Minibinder variants against a HicB family antitoxin

The target, a toxin-antitoxin system HicB family antitoxin from Pseudomonadota, or possibly one domain of it: MKAGRPSANGKEFTLEQLTNPEQEINKRVNIEIPVSMHSAFKALAAKRNSTIKDELQKLIELELAKEM

The starting design, a 94-residue minibinder: SEQERLEDELISLLQQLNAMRNEFARVLARKGARVLLDLIRGRVREARRGVRDVLRRFALVGEYADGARSRRIGRRGFRALRRLYRIYRRKAAQ

Predicted structure:
């Protein structure tokens, strides 16, 4: 039938994209930073109920978004 | 229809969550999309545990993704999914 079926197809496509985004294999990045910087960043992450890993990734994603 | 409006609203909220730079929000978006797909495809019984999990996560997203926007998304997503689940359960009982 009409509007409902085309709408349902579009919804399923959108939802499939949300459930299965392309999964890249993670690569390990090793960095060394001053102890005071590490301590401060860890505290900031904890304040945000987050982790150093997640906060660093957010910063990388933000910088990459500038190139788009 | 009410069902179509709720699905559209929920999908929009999941897209907004997926765009956030927050792991809790992105996981919620992924799980929410899976549950809604299951419901649309008629897998209502199999979706029950997932629906409970996603409702709980909507209730918590304001704490883990900090901000008024996340709290509003959580409230709206909770209400939309709960209503949709009731609609799909009723249809499956017929």
């Amino acid at each position: 039938m009409k509007a409902g079926r085309p709408s349902a197809n579009g919804k399923e496509f959108t939802l499939e994209q949300l459930t299965n985004p392309e999964q890249e294999i993670n690569k390990r990045v090793n960095i060394e930073i001053p102890v005071s910087m590490h301590s401060a960043f860890k505290a900031l992450a904890a304040k945000r109920n987050s982790t150093i890993k997640d906060e660093l990734q957010k910063l990388i994603e933000l910088e990459l978004a500038k190139e788009m | 229809s009410e069902q179509e409006r709720l699905e559209d609203e929920l999908i929009s909220l999941l897209q907004q969550l997926n765009a956030m730079r927050n792991e809790f929000a992105r996981v919620l978006a992924r799980k929410g999309a899976r549950v809604l797909l299951d419901l649309i495809r008629g897998r209502v019984r199999e979706a029950r545990r997932g629906v409970r999990d996603v409702l709980r996560r909507f209730a918590l997203v304001g704490e883990y993704a900090d901000g008024a926007r996340s709290r509003r998304i959580g409230r709206r997503g909770f209400r939309a999914l709960r209503r949709l689940y009731r609609i799909y359960r009723r249809k499956a009982a017929q």

The starting site was a target helix running from Lys11 to Thr19. The binder's first two helices lay against target Leu15, Leu18 and Thr19, flanked by salt bridges to target Lys11, Glu12 and Glu16. All structures and binding effects described here were computed, and none was measured in a laboratory. Each mutant was made from the best design so far, and its mutations, always in the binder, were kept only if it ranked higher.

Leu14Arg replaced a first-helix leucine that grazed target Leu15 and Leu18. The predicted call was reduced binding relative to the starting design. The mutant could not be placed reliably on the target, perhaps because a long, charged side chain suited this hydrophobic patch poorly.

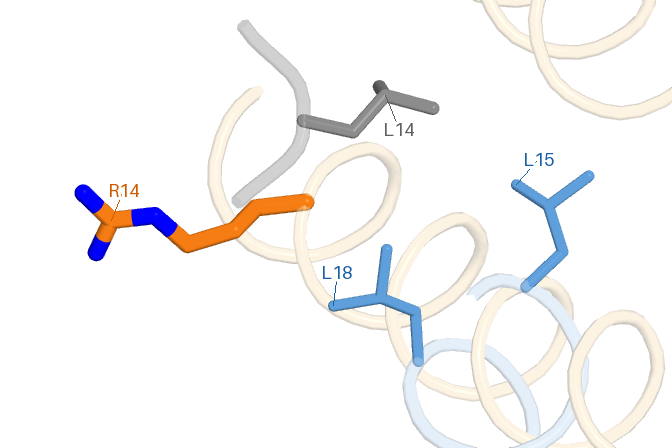
Leu14Arg laid onto the earlier pose beside target Leu15 and Leu18, with the old side chain gray, the new one orange and target residues blue. Dashes in these pictures mark polar contacts in a single prediction; the text counts only contacts that most of the models share.

Asp66Lys reversed the charge of a loop residue that had no consistent contact with the target. The mutant was predicted to bind far more avidly than the starting design, and it became the best design so far. The pose shifted, and the new lysine lay against target Glu67 in a salt bridge while its backbone hydrogen-bonded to the backbones of target Lys66 and Met68. Binder Met20 and Asn22 also reached target Met68, and Asn22 bonded to the backbone of target Leu64. A positive charge probably let the loop settle on an acidic end of the target that had repelled aspartate.

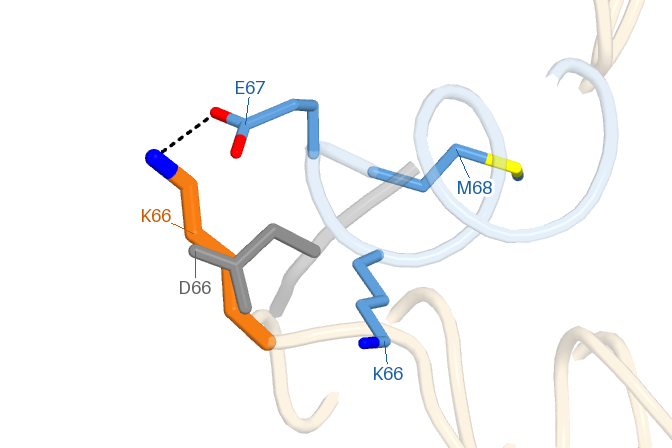
Asp66Lys with target Lys66, Glu67 and Met68, the old binder laid onto the new pose.

Arg41His and Gly67Ser came together. The second-helix arginine had formed salt bridges with target Glu12 and Glu16, and the loop glycine had bonded backbone to backbone with target Met68. The mutant was expected to show stronger binding than the best design so far, and both mutations were carried forward. The histidine hydrogen-bonded to target Glu12, the serine kept the backbone bond, and binder Leu60 met target Leu62. Serine may have steadied the loop, but neither mutation was tested alone.

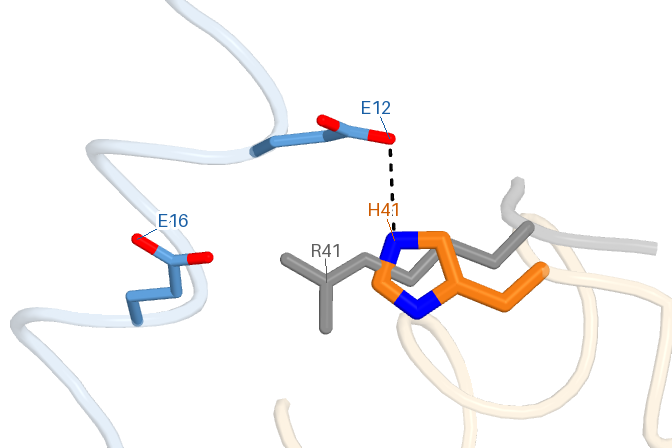
Arg41His with target Glu12 and Glu16.

Glu4Asp shortened a first-helix residue that brushed target Lys11. Computed affinity turned out essentially unchanged, so the glutamate stayed. The aspartate formed a salt bridge with that lysine, but binder Leu60 left target Leu62. An ion pair at the edge of the site was probably worth little.

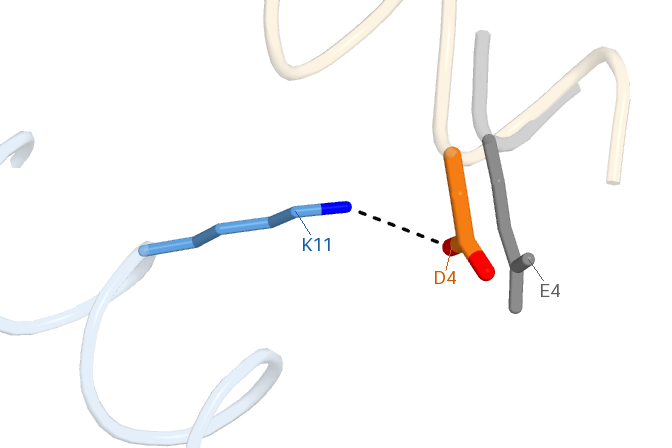
Glu4Asp with target Lys11.

Ile11Tyr enlarged a first-helix residue that rested on target Lys11 and Leu15. The predicted effect on binding was unfavorable. The tyrosine still touched target Leu15 and hydrogen-bonded to target Glu12 and the Phe13 backbone, but the losses included the salt bridge from binder Glu7 to target Lys11. The ring seemingly disturbed its neighbors more than its new bonds could repay.

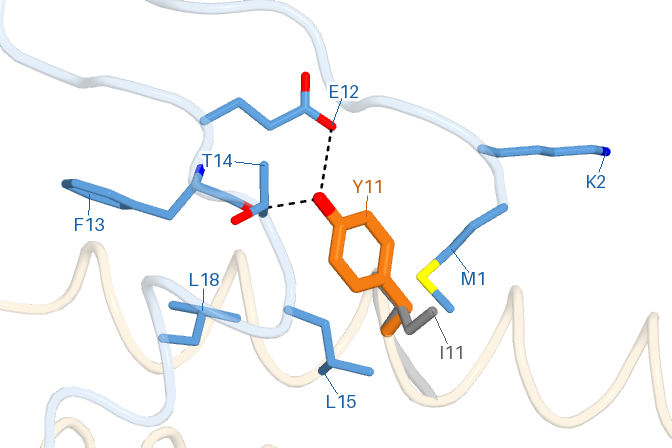
Ile11Tyr with target residues including Glu12, Phe13 and Leu15, the old binder laid onto the new pose.

Phe24Ile removed a second-helix ring that lay across target Glu61, Leu64 and Ala65. With the best design so far as the baseline, it lowered modelled affinity. Isoleucine reached the same residues, but binder Met20 lost target Met68 and binder Asn22 lost its bond to target Leu64. The broad ring probably filled this surface better than a smaller, branched side chain.

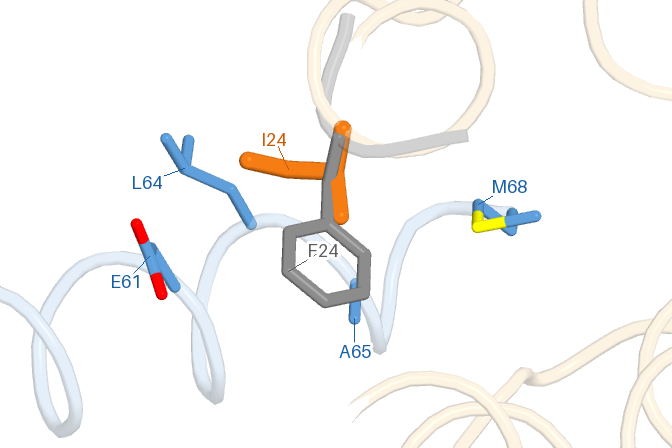
Phe24Ile with target Glu61, Leu64, Ala65 and Met68.

Leu37Tyr changed a second-helix leucine nestled among target Glu12, Leu15 and Glu16. The prediction came back as reduced binding. The tyrosine stayed on target Leu15 and Glu16 and hydrogen-bonded to the latter, while binder His41 took over the packing against target Glu12. A close aliphatic fit seemed to matter more here than an added polar bond.

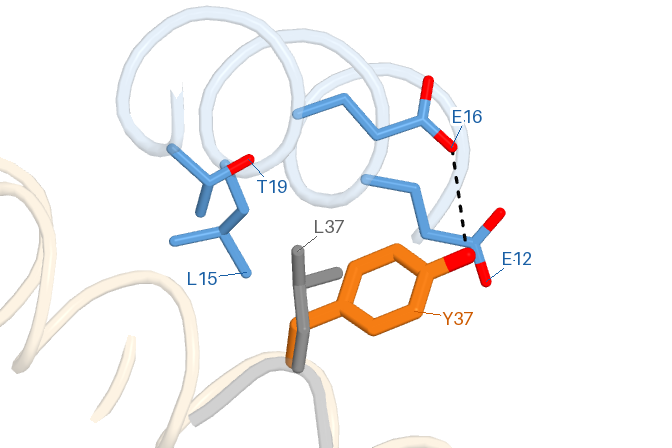
Leu37Tyr with target Glu12, Leu15, Glu16 and Thr19.

Ser70Phe put a ring on the fourth helix, where serine had touched target Met68. This mutant was predicted to bind far less avidly than the best design so far. The phenylalanine still met that methionine, but binder Met20 and Ala25 no longer did, and the backbone bond between binder Lys66 and target Lys66 disappeared. The bulk probably crowded the target's last residue out of its seat.

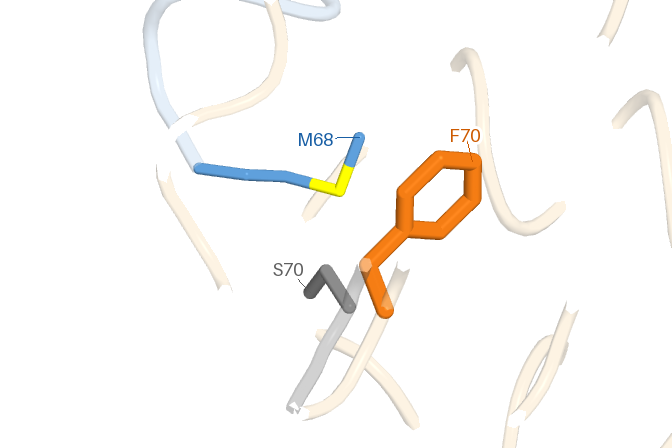
Ser70Phe with target Met68.

Asn22Lys altered a loop residue that touched target Met68 and bonded to the backbone of target Leu64. Binding was expected to be on par with the best design so far, and the mutation was not kept. The lysine bonded to the backbone of target Glu67 instead, and binder Phe24 reached target Met68, apparently an even trade.

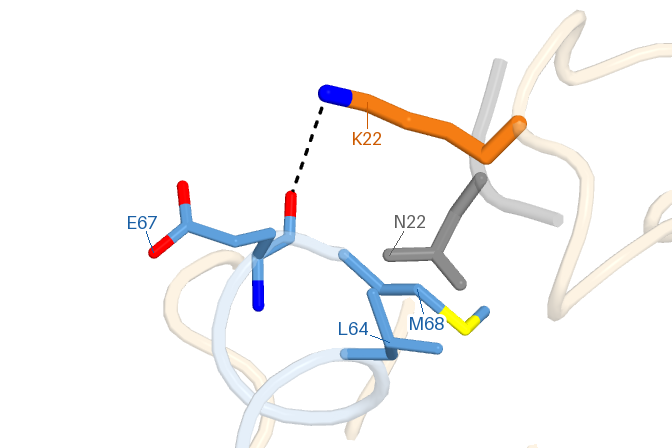
Asn22Lys with target Leu64, Glu67 and Met68.

Arg57Asn replaced a third-helix arginine that formed a salt bridge with target Glu61. Predicted affinity turned out about the same. The asparagine only skimmed that glutamate, binder Asp53 came near its like charge, and binder Asn22 lost its contacts, while binder Phe24 gained target Met68. The bridge appeared dispensable.

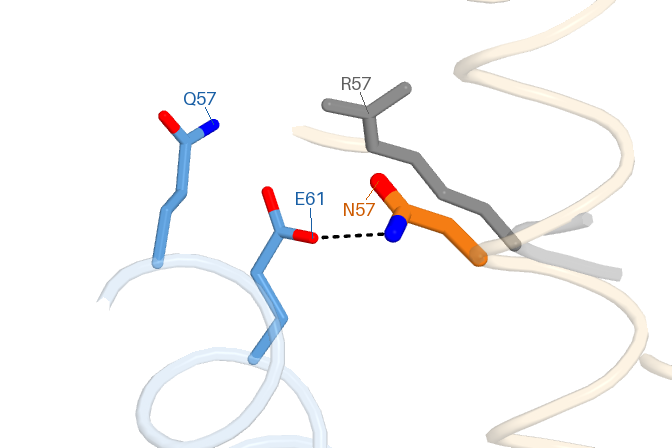
Arg57Asn with target Gln57 and Glu61.

Arg30Met was paired with Lys66Arg. The second-helix arginine had touched target Thr19 and hydrogen-bonded to target Gln23, and the loop lysine had held target Lys66 through Met68. For binding, the pair was computed to be unfavorable. The methionine lay on target Thr19 and Pro21 without the hydrogen bond. The new arginine kept the loop's backbone bonds and salt bridge but no longer packed against target Glu67. Either loss could have been responsible.

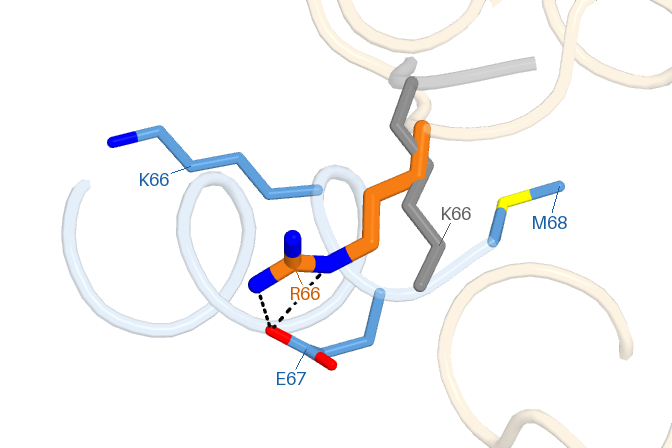
Lys66Arg with target Lys66, Glu67 and Met68.

Glu7Arg reversed a first-helix charge that lay against target Lys11 in a salt bridge. Relative to the best design so far, it lowered predicted affinity. The arginine found no lasting partner, and binder Asp8 and Ile11 also lost that lysine, which suggested that repulsion had pushed it away.

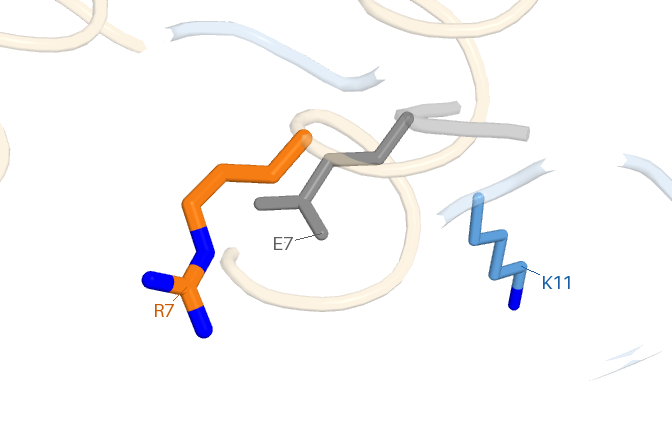
Glu7Arg with target Lys11.

Asp8Glu lengthened the neighboring acid, also bridged to target Lys11. The predicted call was no real change in binding. The glutamate made no persistent contact, so this bridge probably mattered less than the one from binder Glu7.

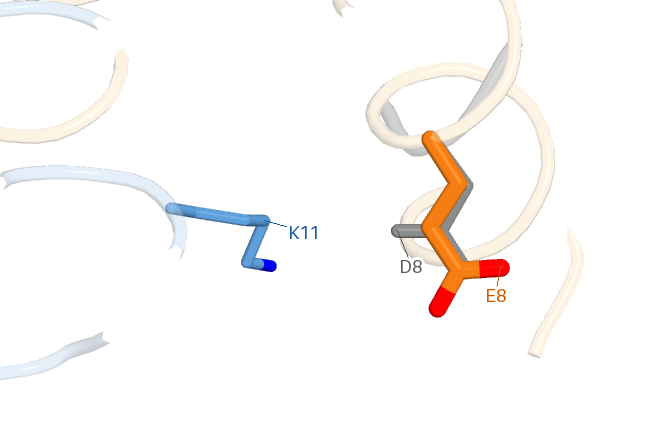
Asp8Glu with target Lys11.

Lys66Leu removed the charge from the loop residue that paired with target Glu67 and bonded to the backbone on either side of it. The mutant was predicted to bind far less avidly than the best design so far. No trustworthy arrangement of the complex emerged. Since leucine could offer the same backbone bonds, the positive side chain was probably what secured the loop.

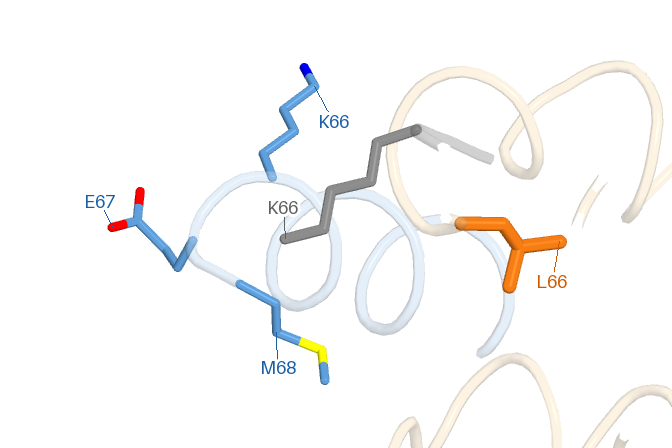
Lys66Leu with target Lys66, Glu67 and Met68.

Ala33Leu enlarged a second-helix alanine that sat against target Leu15 and Leu18. Weaker binding was expected than for the best design so far. The pose moved, the leucine met target Phe13 instead, and binder Glu7, Asp8 and Ile11 lost interactions with target Lys11. The original fit apparently left room for little more than a methyl group.

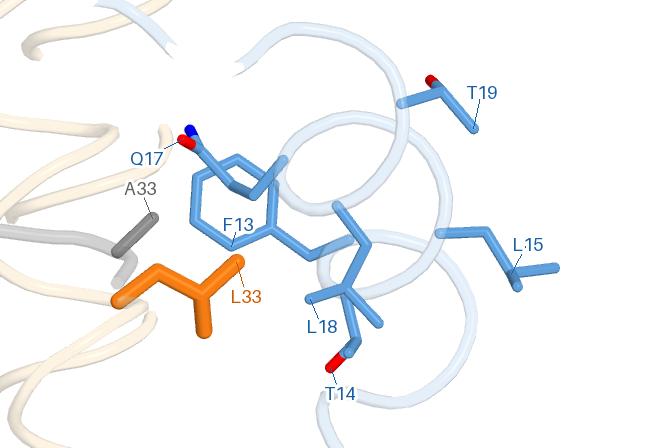
Ala33Leu with target residues including Phe13, Leu15 and Leu18.

Arg57Met and Ser70Asn changed the arginine bridged to target Glu61 and the serine beside target Met68. Modelled affinity came out about level. The methionine hardly reached the glutamate, while the asparagine kept the serine's contact. Binder Met20 and Asn22 left target Met68 as binder Phe24 joined it. Though the mutations were not separated, position 70 seemed to accept a modest polar side chain more readily than a ring.

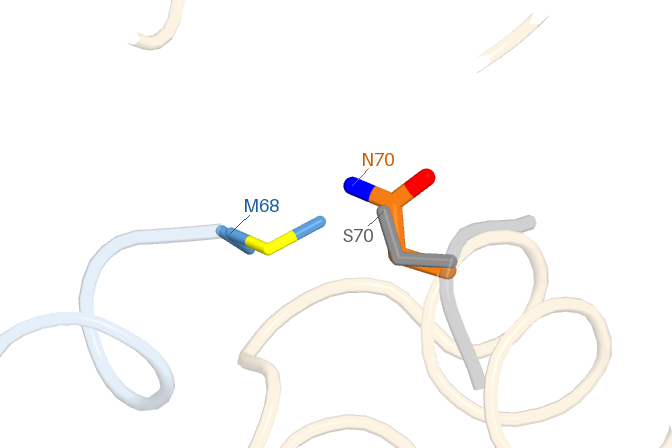
Ser70Asn with target Met68.

Ala65Gly stripped the methyl group from a binder loop residue resting on target Met68. The predicted effect on binding was negligible. The glycine only brushed target Ala65, Lys66 and Met68, and binder Asn22 lost its contacts. Binder Phe24 gained target Met68, which may have compensated.

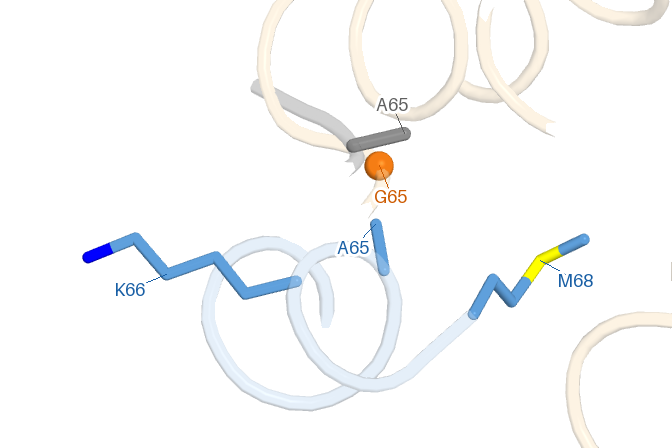
Ala65Gly with target Ala65, Lys66 and Met68.

Lys31Gly removed a second-helix side chain with no regular partner on the target. It kept computed affinity at about the level of the best design so far. Glycine had no partner either, which probably explained the tolerance, although binder Met20 lost target Met68 and binder Asn22 lost its bond to target Leu64.

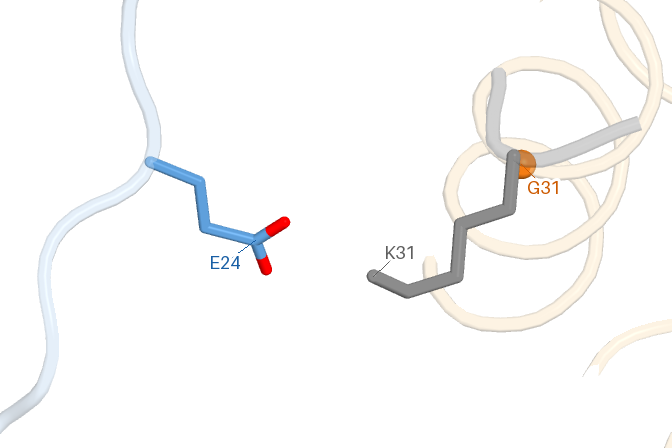
Lys31Gly with target Glu24.

Val27Tyr enlarged a second-helix residue that had no stable contact with the target. The predicted call was enhanced binding, and the mutation was kept. The tyrosine hydrogen-bonded to target Gln57, presumably spanning a gap that valine could not while leaving the existing contacts in place.

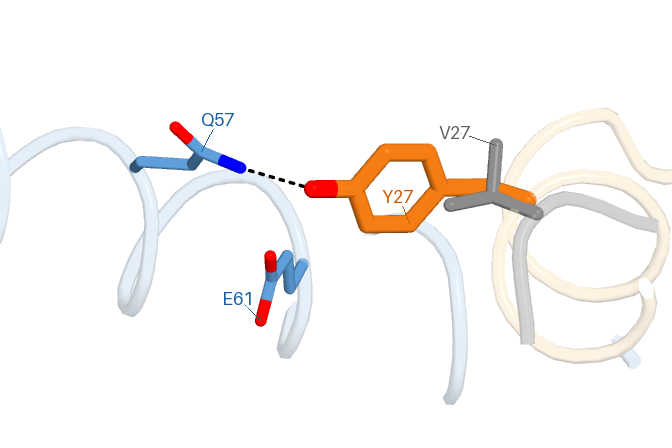
Val27Tyr with target Gln57 and Glu61.

That mutant was the best design overall, carrying Val27Tyr, Arg41His, Asp66Lys and Gly67Ser. It was predicted to bind far better than the starting design, with a confidently modelled interface.

Its sequence: SEQERLEDELISLLQQLNAMRNEFARYLARKGARVLLDLIHGRVREARRGVRDVLRRFALVGEYAKSARSRRIGRRGFRALRRLYRIYRRKAAQ

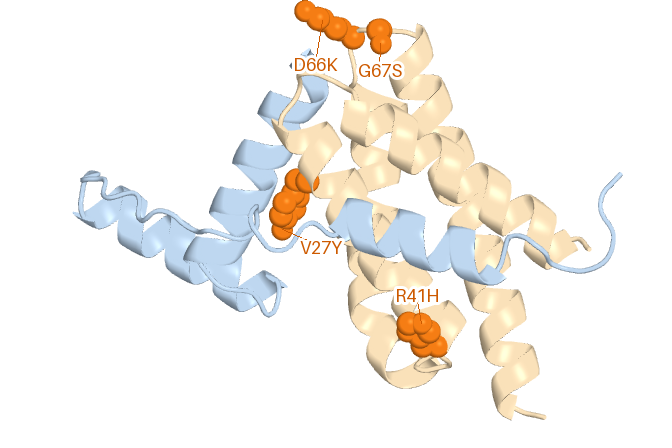
The whole final complex, with the target pale blue, the binder pale orange and the side chains that differ from the start as orange spheres.

The predictions favored a binder that held both the target helix around Leu15 and the target's far end, from Gln57 to Met68. At the first patch they favored aliphatic side chains at binder positions 11, 14 and 37, a small residue at 33, and an acid at 7 facing target Lys11. Tyrosine at 11 or 37 fared worse despite new hydrogen bonds, as did added bulk at 33 and positive charge at 7 or 14.

At the far end, the strongest predicted preference was for lysine at binder position 66, pairing with target Glu67 while the loop bonded to the target's backbone. Aspartate and leucine were far poorer there, and arginine was tried only in a double mutant that ranked lower. The predictions also favored phenylalanine at binder position 24, tyrosine at 27 reaching target Gln57, and a compact residue at 70 leaving room for target Met68. Binder His41 and Ser67 were supported only as a pair, while positions 4, 8, 22, 31, 57 and 65 tolerated the substitutions tried. Above all, the predictions argued against losing the positive charge at binder position 66 or placing a bulky ring at 70.